# Redesigning a helical minibinder against AdaA, swap by swap

The starting design is a 69-residue minibinder, a small helical protein. Its target is AdaA from Pseudovibrio, a bifunctional transcriptional activator and DNA repair enzyme. Two binder helices do nearly all the work at the interface, with a short loop between them that also touches the target. Everything said here about structure and binding is calculated from models, and none of it has been tested at the bench.

Target sequence: MDYIEQNICEDLSLAQIADAACFSPYHFHRIFKAMTGETVNQFTSRVRVEKAARRLKQNASISITDAALDMGFASPSTFARSFQARFGMSASQWRRDATASVEAFDGETMVLERPASELVADKVEVCKLEPRTVAYVRRTGNFQERPEIFGEAFGALMAWAGPRGLMHGAEMMCLFHDDPQVTDVEQMRFSSCLTLRGPANVEGEVGKMVVGGGRYACGHFVITHDQSQAAWEYMYGTWLPLSGYEPENIPCFQLYPSMTGETGPQSAVICIPVRPLS

Starting binder sequence: SDSDEEIIEIIEEIMKEFFEKLKKKGGISKEKIEALMGMLAAELVREFKADYHQVPKVKKIFNRFIDQL

The two are predicted to dock like this:
Amino acid sequence: MDYIEQNICEDLSLAQIADAACFSPYHFHRIFKAMTGETVNQFTSRVRVEKAARRLKQNASISITDAALDMGFASPSTFARSFQARFGMSASQWRRDATASVEAFDGETMVLERPASELVADKVEVCKLEPRTVAYVRRTGNFQERPEIFGEAFGALMAWAGPRGLMHGAEMMCLFHDDPQVTDVEQMRFSSCLTLRGPANVEGEVGKMVVGGGRYACGHFVITHDQSQAAWEYMYGTWLPLSGYEPENIPCFQLYPSMTGETGPQSAVICIPVRPLS
Amino acid sequence: SDSDEEIIEIIEEIMKEFFEKLKKKGGISKEKIEALMGMLAAELVREFKADYHQVPKVKKIFNRFIDQL
Repeated sequence: MDYIEQNICEDLSLAQIADAACFSPYHFHRIFKAMTGETVNQFTSRVRVEKAARRLKQNASISITDAALDMGFASPSTFARSFQARFGMSASQWRRDATASVEAFDGETMVLERPASELVADKVEVCKLEPRTVAYVRRTGNFQERPEIFGEAFGALMAWAGPRGLMHGAEMMCLFHDDPQVTDVEQMRFSSCLTLRGPANVEGEVGKMVVGGGRYACGHFVITHDQSQAAWEYMYGTWLPLSGYEPENIPCFQLYPSMTGETGPQSAVICIPVRPLS
Repeated sequence: SDSDEEIIEIIEEIMKEFFEKLKKKGGISKEKIEALMGMLAAELVREFKADYHQVPKVKKIFNRFIDQL
């Protein structure tokens, strides 16, 4: 009885909150990070550590272990690492240092950037995109740390497409399949894609799928590849929250309308599937 | 218990800080703020494994923030 009643109440409560939110967890995590500069986990950990740091100053007799456990840390070692990372000293040193205070660090942790406010889309339009058949090469791994994986994937795709006469006039794009909040960075998947205008036989590591179809917010940018993260942060952190739209629970993608071998800024279109607020 | 109360206080502080960031950004509709705060509340309930007695307290905190809009 108690287990069933507790699970029913928890399920109903979560369902009620989720219904009111109208967002999928995937897009929420992107919006949250874009708006705050931190993942939900990073934000939560920082608040816990800062609250513990205040407790240690306010209560000279509480053990460091008890302060950590009271703030919901799974272990004292996890707490110690988080505390060192946040304040540059141990919790013991913190307690002894009469000049240390959480207020001295509040701005420093959040001083990540104003770059998101400087990079804006040339335009954002909401339009209906037709479904597209694409050939793709999928890769798995930490592409933020090893961005050469993108070049490798597009290279493999072009090596298949070139001899088949499929590159001319084709549009290149990237799909991102996984939520960084729940997927280990080494398991993150992306698909480098090339649009197909007609039938094509795929083989080996090259696959074929249909992408798009439906309403998308399409943000147009002229950027270098190292500005791509800032462009995504603009879409999720600035445009989307201020729009009359909410994201759909299907993958978003980035288009490369005029990909060249040159190193300067190039056109990119960030496409987020959306629906009007009800 | 005492740790249960600490968890609720932590949840409230997290929701407060995010709420202030949403308000400070400006131009976000009431409906969007409510949706984002609701998603955060759902994530925190899941992360902290809030029990039968804690979930209503989180909903009360959520309602208090939304009432300020």

Helix 1 of the binder lays a row of acids along a basic stretch of the target: Glu6 pairs with target Arg55, Glu9 with Lys51, Glu13 with Arg54 and Glu17 with Arg46. Between them, the binder's Ile10, Ile14 and Phe18 press on target residues that include Val47, Phe43 and Phe32. In the loop, Ile28 meets target Pro241 and Leu242. Helix 2 brings Leu36, Met39 and Leu40 against target Phe23 and Phe28, while Glu43 hydrogen-bonds to His29 and Glu47 pairs with Arg48.

Each variant below is compared with the reference, the best design so far.

## I28M/L44F

Think of I28M/L44F as a predicted downgrade to binding. Ile28, in the loop, touches target Pro241 and Leu242; Met28 keeps only Pro241. At position 44 in helix 2, Phe grazes target Thr44 as weakly as Leu did. Phe18 gains Phe28, but Phe48 loses Thr44. The flexible Met may simply fill the loop's pocket less well than the branched Ile. The reference stays as it was.

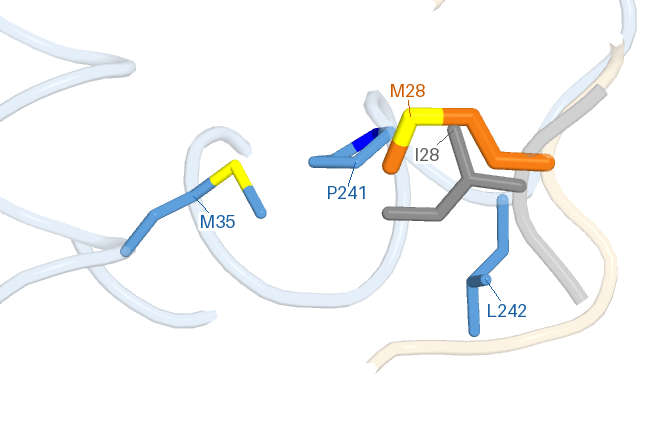
Close-up of I28M, with the old side chain in gray, the new one in orange and target Met35, Pro241 and Leu242 in blue. Dashes in these pictures mark polar contacts in a single prediction; only those that persist from model to model count as bonds in the text.

## F18L/E47P

The F18L/E47P variant of the binder is predicted to lose affinity. Phe18 sits in helix 1 against target Phe32 and Thr36; Leu18 holds Phe32 and reaches Phe43 but gives up Thr36. In helix 2, Pro47 has no charge to offer Arg48, so that salt bridge goes. Lys25 also loses its hydrogen bond to the backbone of Gly237. The likely cost is a missing aromatic ring and a missing charge, though the two can't be separated here. Neither swap is kept.

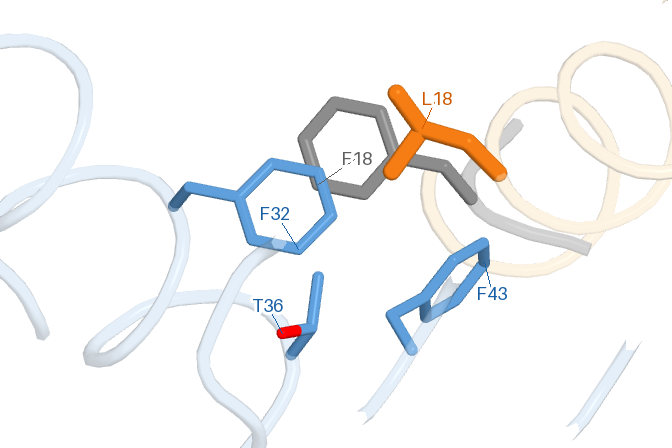
Close-up of F18L, with target Phe32, Thr36 and Phe43 drawn.

## E13G/K32Y/L40I

I'd call E13G/K32Y/L40I neutral for binding the target, as far as the models can tell. Gly13 has no side chain, so helix 1 loses its packing on Val47 and its salt bridge with Arg54. In helix 2, Lys32 had hydrogen-bonded to the backbone of Leu240, Ser243 and Tyr245; Tyr32 trades that for packing on Phe23, Leu240, Pro241 and Leu277. Ile40 keeps Phe28 and Phe32 and adds Val40. The new greasy contacts may offset what is lost at position 13. The reference does not change.

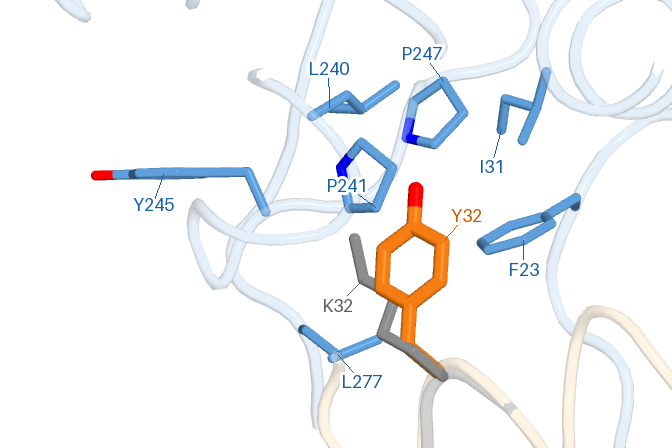
Close-up of K32Y, with target Phe23, Ile31, Leu240, Pro241, Tyr245, Pro247 and Leu277 drawn.

## A41D/A50R

After A41D/A50R, the binder likely binds much more loosely. Neither alanine touches the target in the reference: Ala41 is in helix 2 and Ala50 in the loop after it. With both swaps in place, the model no longer settles on a dependable placement, so there are no new contacts to read. The old contacts don't explain so large a drop. Both alanines stay.

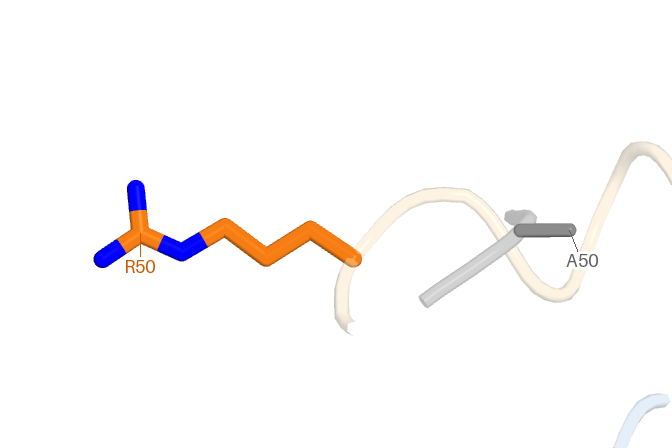
Close-up of A50R, laid onto the earlier design's pose, with no target residue close enough to be drawn.

## I10Y/L40Y

It is I10Y/L40Y whose consequences for binding are reported here: in the models, binding worsens by a large margin. Ile10, in helix 1, packs on target Arg48, Lys51 and Met71. Leu40, in helix 2, packs on Phe28 and Phe32. Putting Tyr at both leaves the binder without a reliable modeled position. Tyr is bulkier than either residue and carries a polar hydroxyl, so poor fit is a reasonable inference. Ile10 and Leu40 remain.

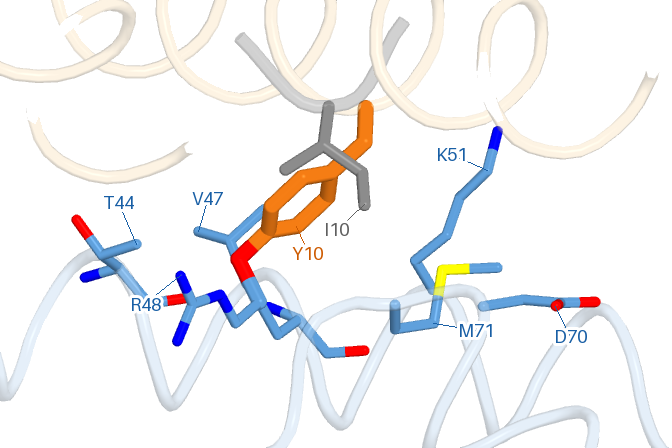
Close-up of I10Y, with target Thr44, Val47, Arg48, Lys51, Asp70 and Met71 drawn.

## M15L/E17R

Think of M15L/E17R as a predicted upgrade to binding. Position 15 touches nothing on the target before or after. Position 17, in helix 1, changes sign: Glu17 paired with target Arg46, whereas Arg17 pairs with Glu50 and packs on both Phe43 and Val47. It also sits near Arg46, a like charge that should count against it. The longer side chain, with its new partner and wider packing, probably more than pays for that, although M15L may contribute too. Both swaps join the reference.

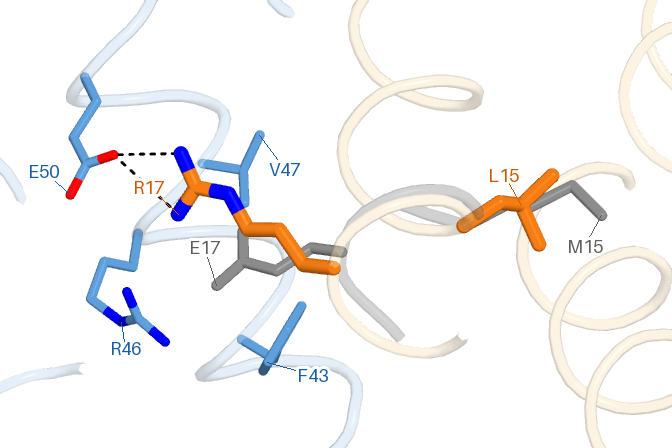
Close-up of E17R and M15L, with target Phe43, Arg46, Val47 and Glu50 drawn.

## R17W/F18M/V55F

The R17W/F18M/V55F variant of the binder is predicted to lose a great deal of affinity. Trp17 packs on target Thr36 and Phe43 but gives up the salt bridge with Glu50. Met18 keeps Phe32 and loses Phe28 and Thr36. In helix 3, Phe55 swaps contact with target Glu10 for Leu14 while holding Asp11. Lys25 also drops its packing on Met35 and its hydrogen bond to the Gly237 backbone. Losing a charge at 17 and an aromatic ring at 18 plausibly hurts, but the three swaps can't be told apart. Arg17, Phe18 and Val55 stay.

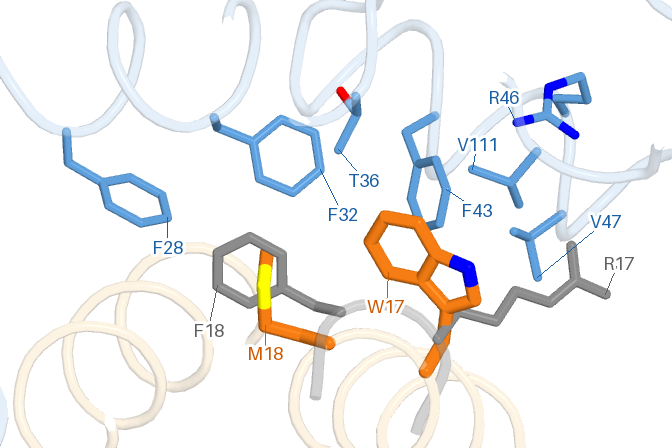
Close-up of R17W and F18M, with target Phe28, Phe32, Thr36, Phe43, Arg46, Val47 and Val111 drawn.

## E9Q/L40G/E43D

I'd call E9Q/L40G/E43D a clear loser for binding the target, by prediction. In the reference, Glu9 pairs with target Lys51, Leu40 packs on Phe28, Phe32 and Val40, and Glu43 hydrogen-bonds to His29 and packs on it. The variant has no trustworthy modeled pose, so its own contacts can't be compared. Gln9 lacks the negative charge and Gly40 lacks any side chain to pack, which together could account for much of the loss. None of the three is carried forward.

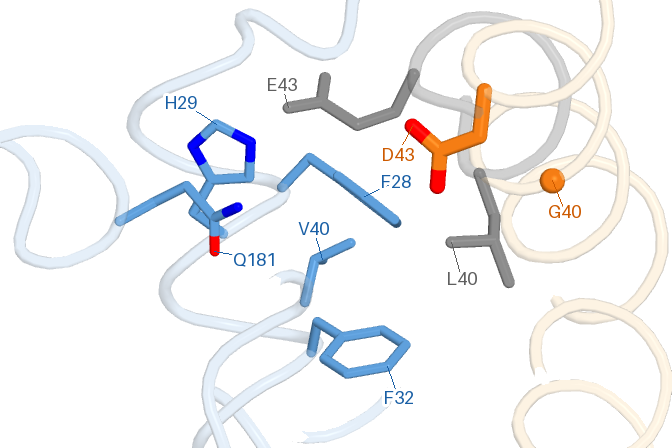
Close-up of L40G and E43D, laid onto the earlier design's pose, with target Phe28, His29, Phe32, Val40 and Gln181 drawn.

## F18L/L40Q

After F18L/L40Q, the binder likely binds far more loosely. Phe18 and Leu40 come from different helices, yet both pack on target Phe28 and Phe32. With Leu and Gln in their places, the model can't position the binder with any confidence. Gln40 puts a polar group where the target offers mostly greasy surface, a probable part of the problem. The reference keeps Phe18 and Leu40.

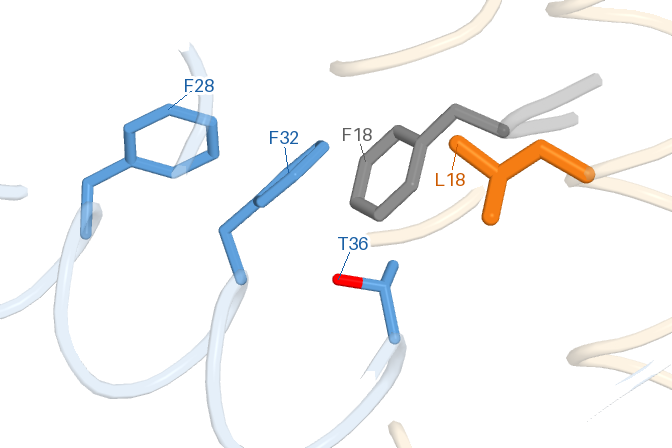
Close-up of F18L, laid onto the earlier design's pose, with target Phe28, Phe32 and Thr36 drawn.

## I14V/K32T/A35K

It is I14V/K32T/A35K whose consequences for binding are reported here: binding is predicted to improve. Val14 holds the same target residues as Ile14, namely Phe43, Thr44 and Val47. Thr32 gives up the hydrogen bonds Lys32 made to the target backbone and now only grazes Pro241 and Leu277. Lys35, in helix 2, does much more than Ala35: it pairs with Glu246, hydrogen-bonds to Ser278 and packs on Ala20, Ala21, Phe23 and Leu277. A long, positively charged side chain near Glu246 is the likeliest source of the gain, but it isn't isolated here. All three swaps enter the reference.

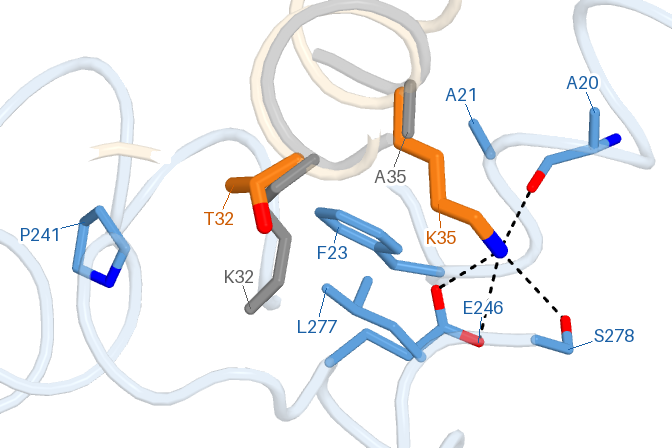
Close-up of K32T and A35K, with target Ala20, Ala21, Phe23, Pro241, Glu246, Leu277 and Ser278 drawn.

## K21L/K35A

The K21L/K35A variant of the binder is predicted to keep its affinity. Lys21, in helix 1, packs on target Thr36 and Phe43; Leu21 only brushes Met35 and Thr36. Ala35 gives up the salt bridge with Glu246 and the hydrogen bond to Ser278, keeping just Phe23. Met39 gains Pro25, and Lys25 loses its hydrogen bond to Thr238. On contacts alone one would expect a cost, and they don't explain why none appears. It does caution against giving Lys35 full credit for the earlier gain. The reference keeps both lysines.

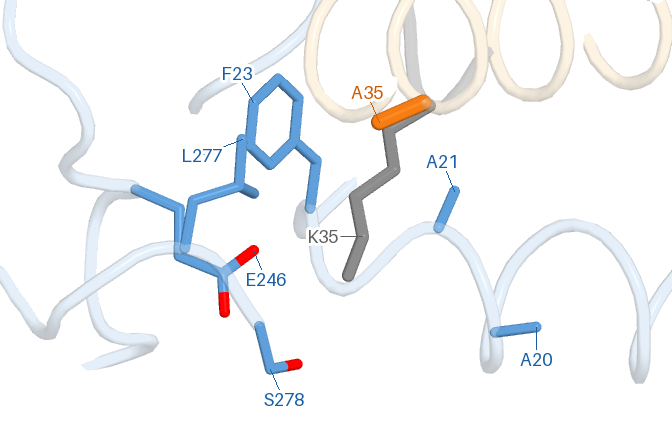
Close-up of K35A, with target Ala20, Ala21, Phe23, Glu246, Leu277 and Ser278 drawn.

## S29P/E43D

Think of S29P/E43D as another upgrade to binding, again by prediction. Ser29, in the loop, hardly meets target Leu277, while Pro29 packs against it. In helix 2, Asp43 keeps the hydrogen bond to His29 but, being shorter, loses the packing on His29 and Val40. The nonpolar proline beside Leu277 is the more visible gain, so it may be the main contributor, though the pair was only tried together. Both swaps are carried forward.

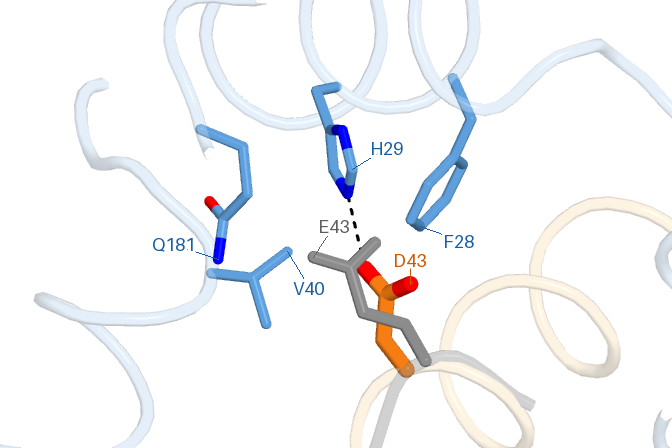
Close-up of E43D, with target Phe28, His29, Val40 and Gln181 drawn.

## F18L/F62P

I'd call F18L/F62P a heavy loser for binding the target, on the computed evidence. Leu18 keeps target Phe32 but loses Thr36, and Lys25 loses both its packing and its hydrogen bond at Thr238. Phe62 lies in helix 3 and touches no target residue, before or after. Proline tends to break helices, so F62P may harm the binder's own fold rather than the interface. Phe18 and Phe62 stay.

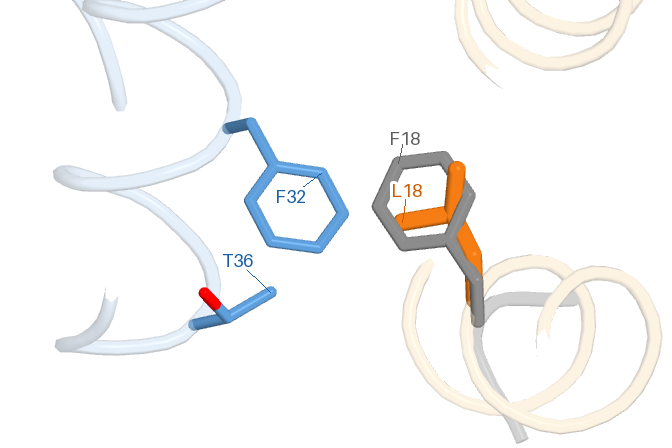
Close-up of F18L, with target Phe32 and Thr36 drawn.

## K35R/F62M

After K35R/F62M, the binder likely binds as before. Arg35 keeps the salt bridge with target Glu246, the hydrogen bond to Ser278 and the packing on Cys22, while losing Phe23 and Leu277. Met62, like Phe62, stays clear of the target. Arg and Lys carry the same positive charge, which fits the lack of change. The reference stays put.

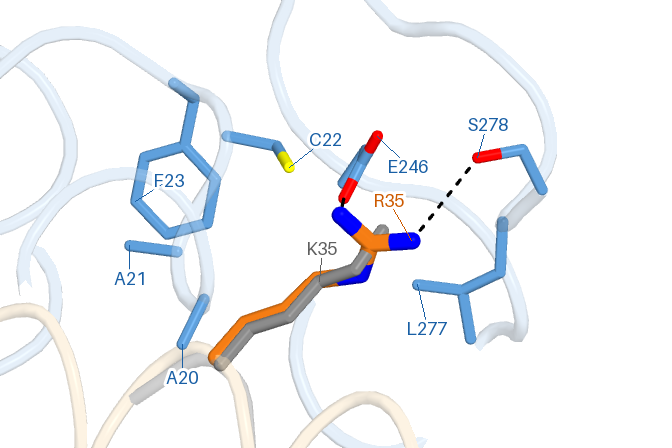
Close-up of K35R, with target Ala20, Ala21, Cys22, Phe23, Glu246, Leu277 and Ser278 drawn.

## F18N/D43I

It is F18N/D43I whose consequences for binding are reported here: by prediction, binding worsens severely. Phe18 packs on target Phe32 and Thr36, and Asp43 hydrogen-bonds to His29. The variant yields no reliable placement on the target. Asn18 is small and polar where an aromatic ring had packed, and Ile43 has no side-chain group to hydrogen-bond with His29; either could matter. Phe18 and Asp43 are retained.

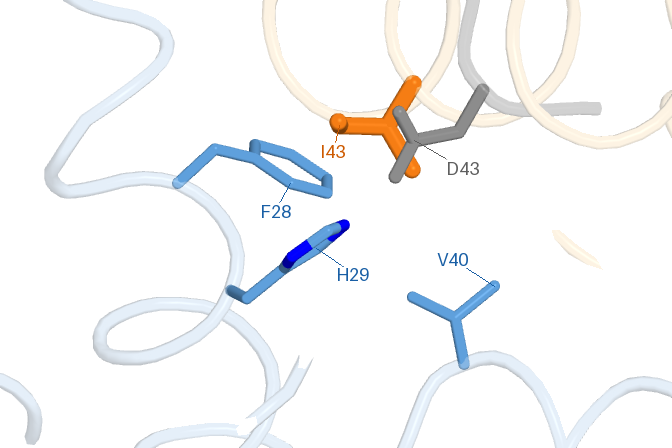
Close-up of D43I, with target Phe28, His29 and Val40 drawn.

## G27M/E47Y

The G27M/E47Y variant of the binder is predicted to lose affinity, and by a wide margin. Gly27, in the loop, scarcely meets target Leu242, and Glu47, in helix 2, pairs with Arg48. Once both are swapped, the modeled binder has no dependable position. Tyr47 can't supply the negative charge that Arg48 had faced, and Met27 adds bulk in a tight loop; which matters more is unclear. Gly27 and Glu47 remain.

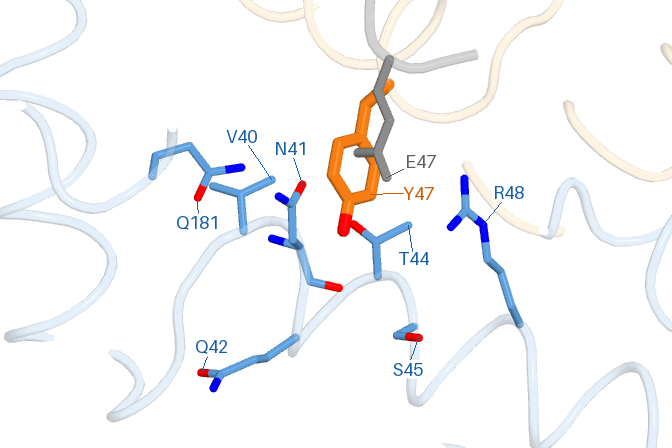
Close-up of E47Y, laid onto the earlier design's pose, with target Val40, Asn41, Gln42, Thr44, Ser45, Arg48 and Gln181 drawn.

## The final design

The best design is therefore the reference after S29P/E43D. It differs from the start by I14V, M15L, E17R, S29P, K32T, A35K and E43D, and is predicted to bind far better than the starting design.

Final binder sequence: SDSDEEIIEIIEEVLKRFFEKLKKKGGIPKETIEKLMGMLAADLVREFKADYHQVPKVKKIFNRFIDQL

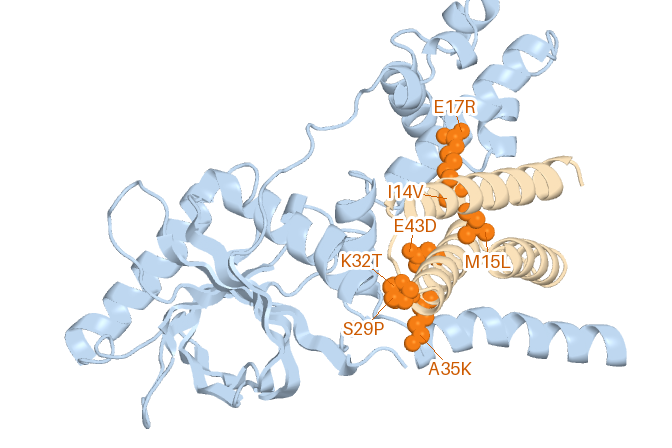
The whole final complex, with the target in pale blue, the binder in pale orange and the side chains that differ from the start shown as orange spheres.

## What this target wants from a binder

The predictions favor a greasy core flanked by well-matched charges. At the core, position 18 wants Phe against target Phe32 and Thr36: every variant with Leu, Met or Asn there fares worse, though always alongside another swap. Position 40 wants a mid-sized aliphatic. Leu serves throughout and Ile is tolerated, while the variants with Tyr, Gly or Gln all fall far behind. Ile10 is best left alone on present evidence, and Val does well at 14.

Around that core, charge should answer charge. Acids at 6, 9 and 47 face target Arg55, Lys51 and Arg48, and the variants that neutralize 9 or 47 lose ground. Arg17 reaches Glu50 and appears in a winning pair, whereas the variant with Trp there does badly. At 35, a Lys or Arg can pair with Glu246, yet Ala does about as well when K21L comes with it, so that contact looks useful rather than essential. Position 43 wants an acid to hydrogen-bond with His29; Asp appears in one winning and one losing variant, so its own effect is open.

In the loop, the predictions favor Ile28 and Pro29 against Pro241, Leu242 and Leu277, and leaving Gly27 small. What to avoid is polar or oversized residues in the core, the loss of a paired charge, and careless changes away from the interface: A41D/A50R, and F62P in its pair, coincide with large predicted losses without touching the target.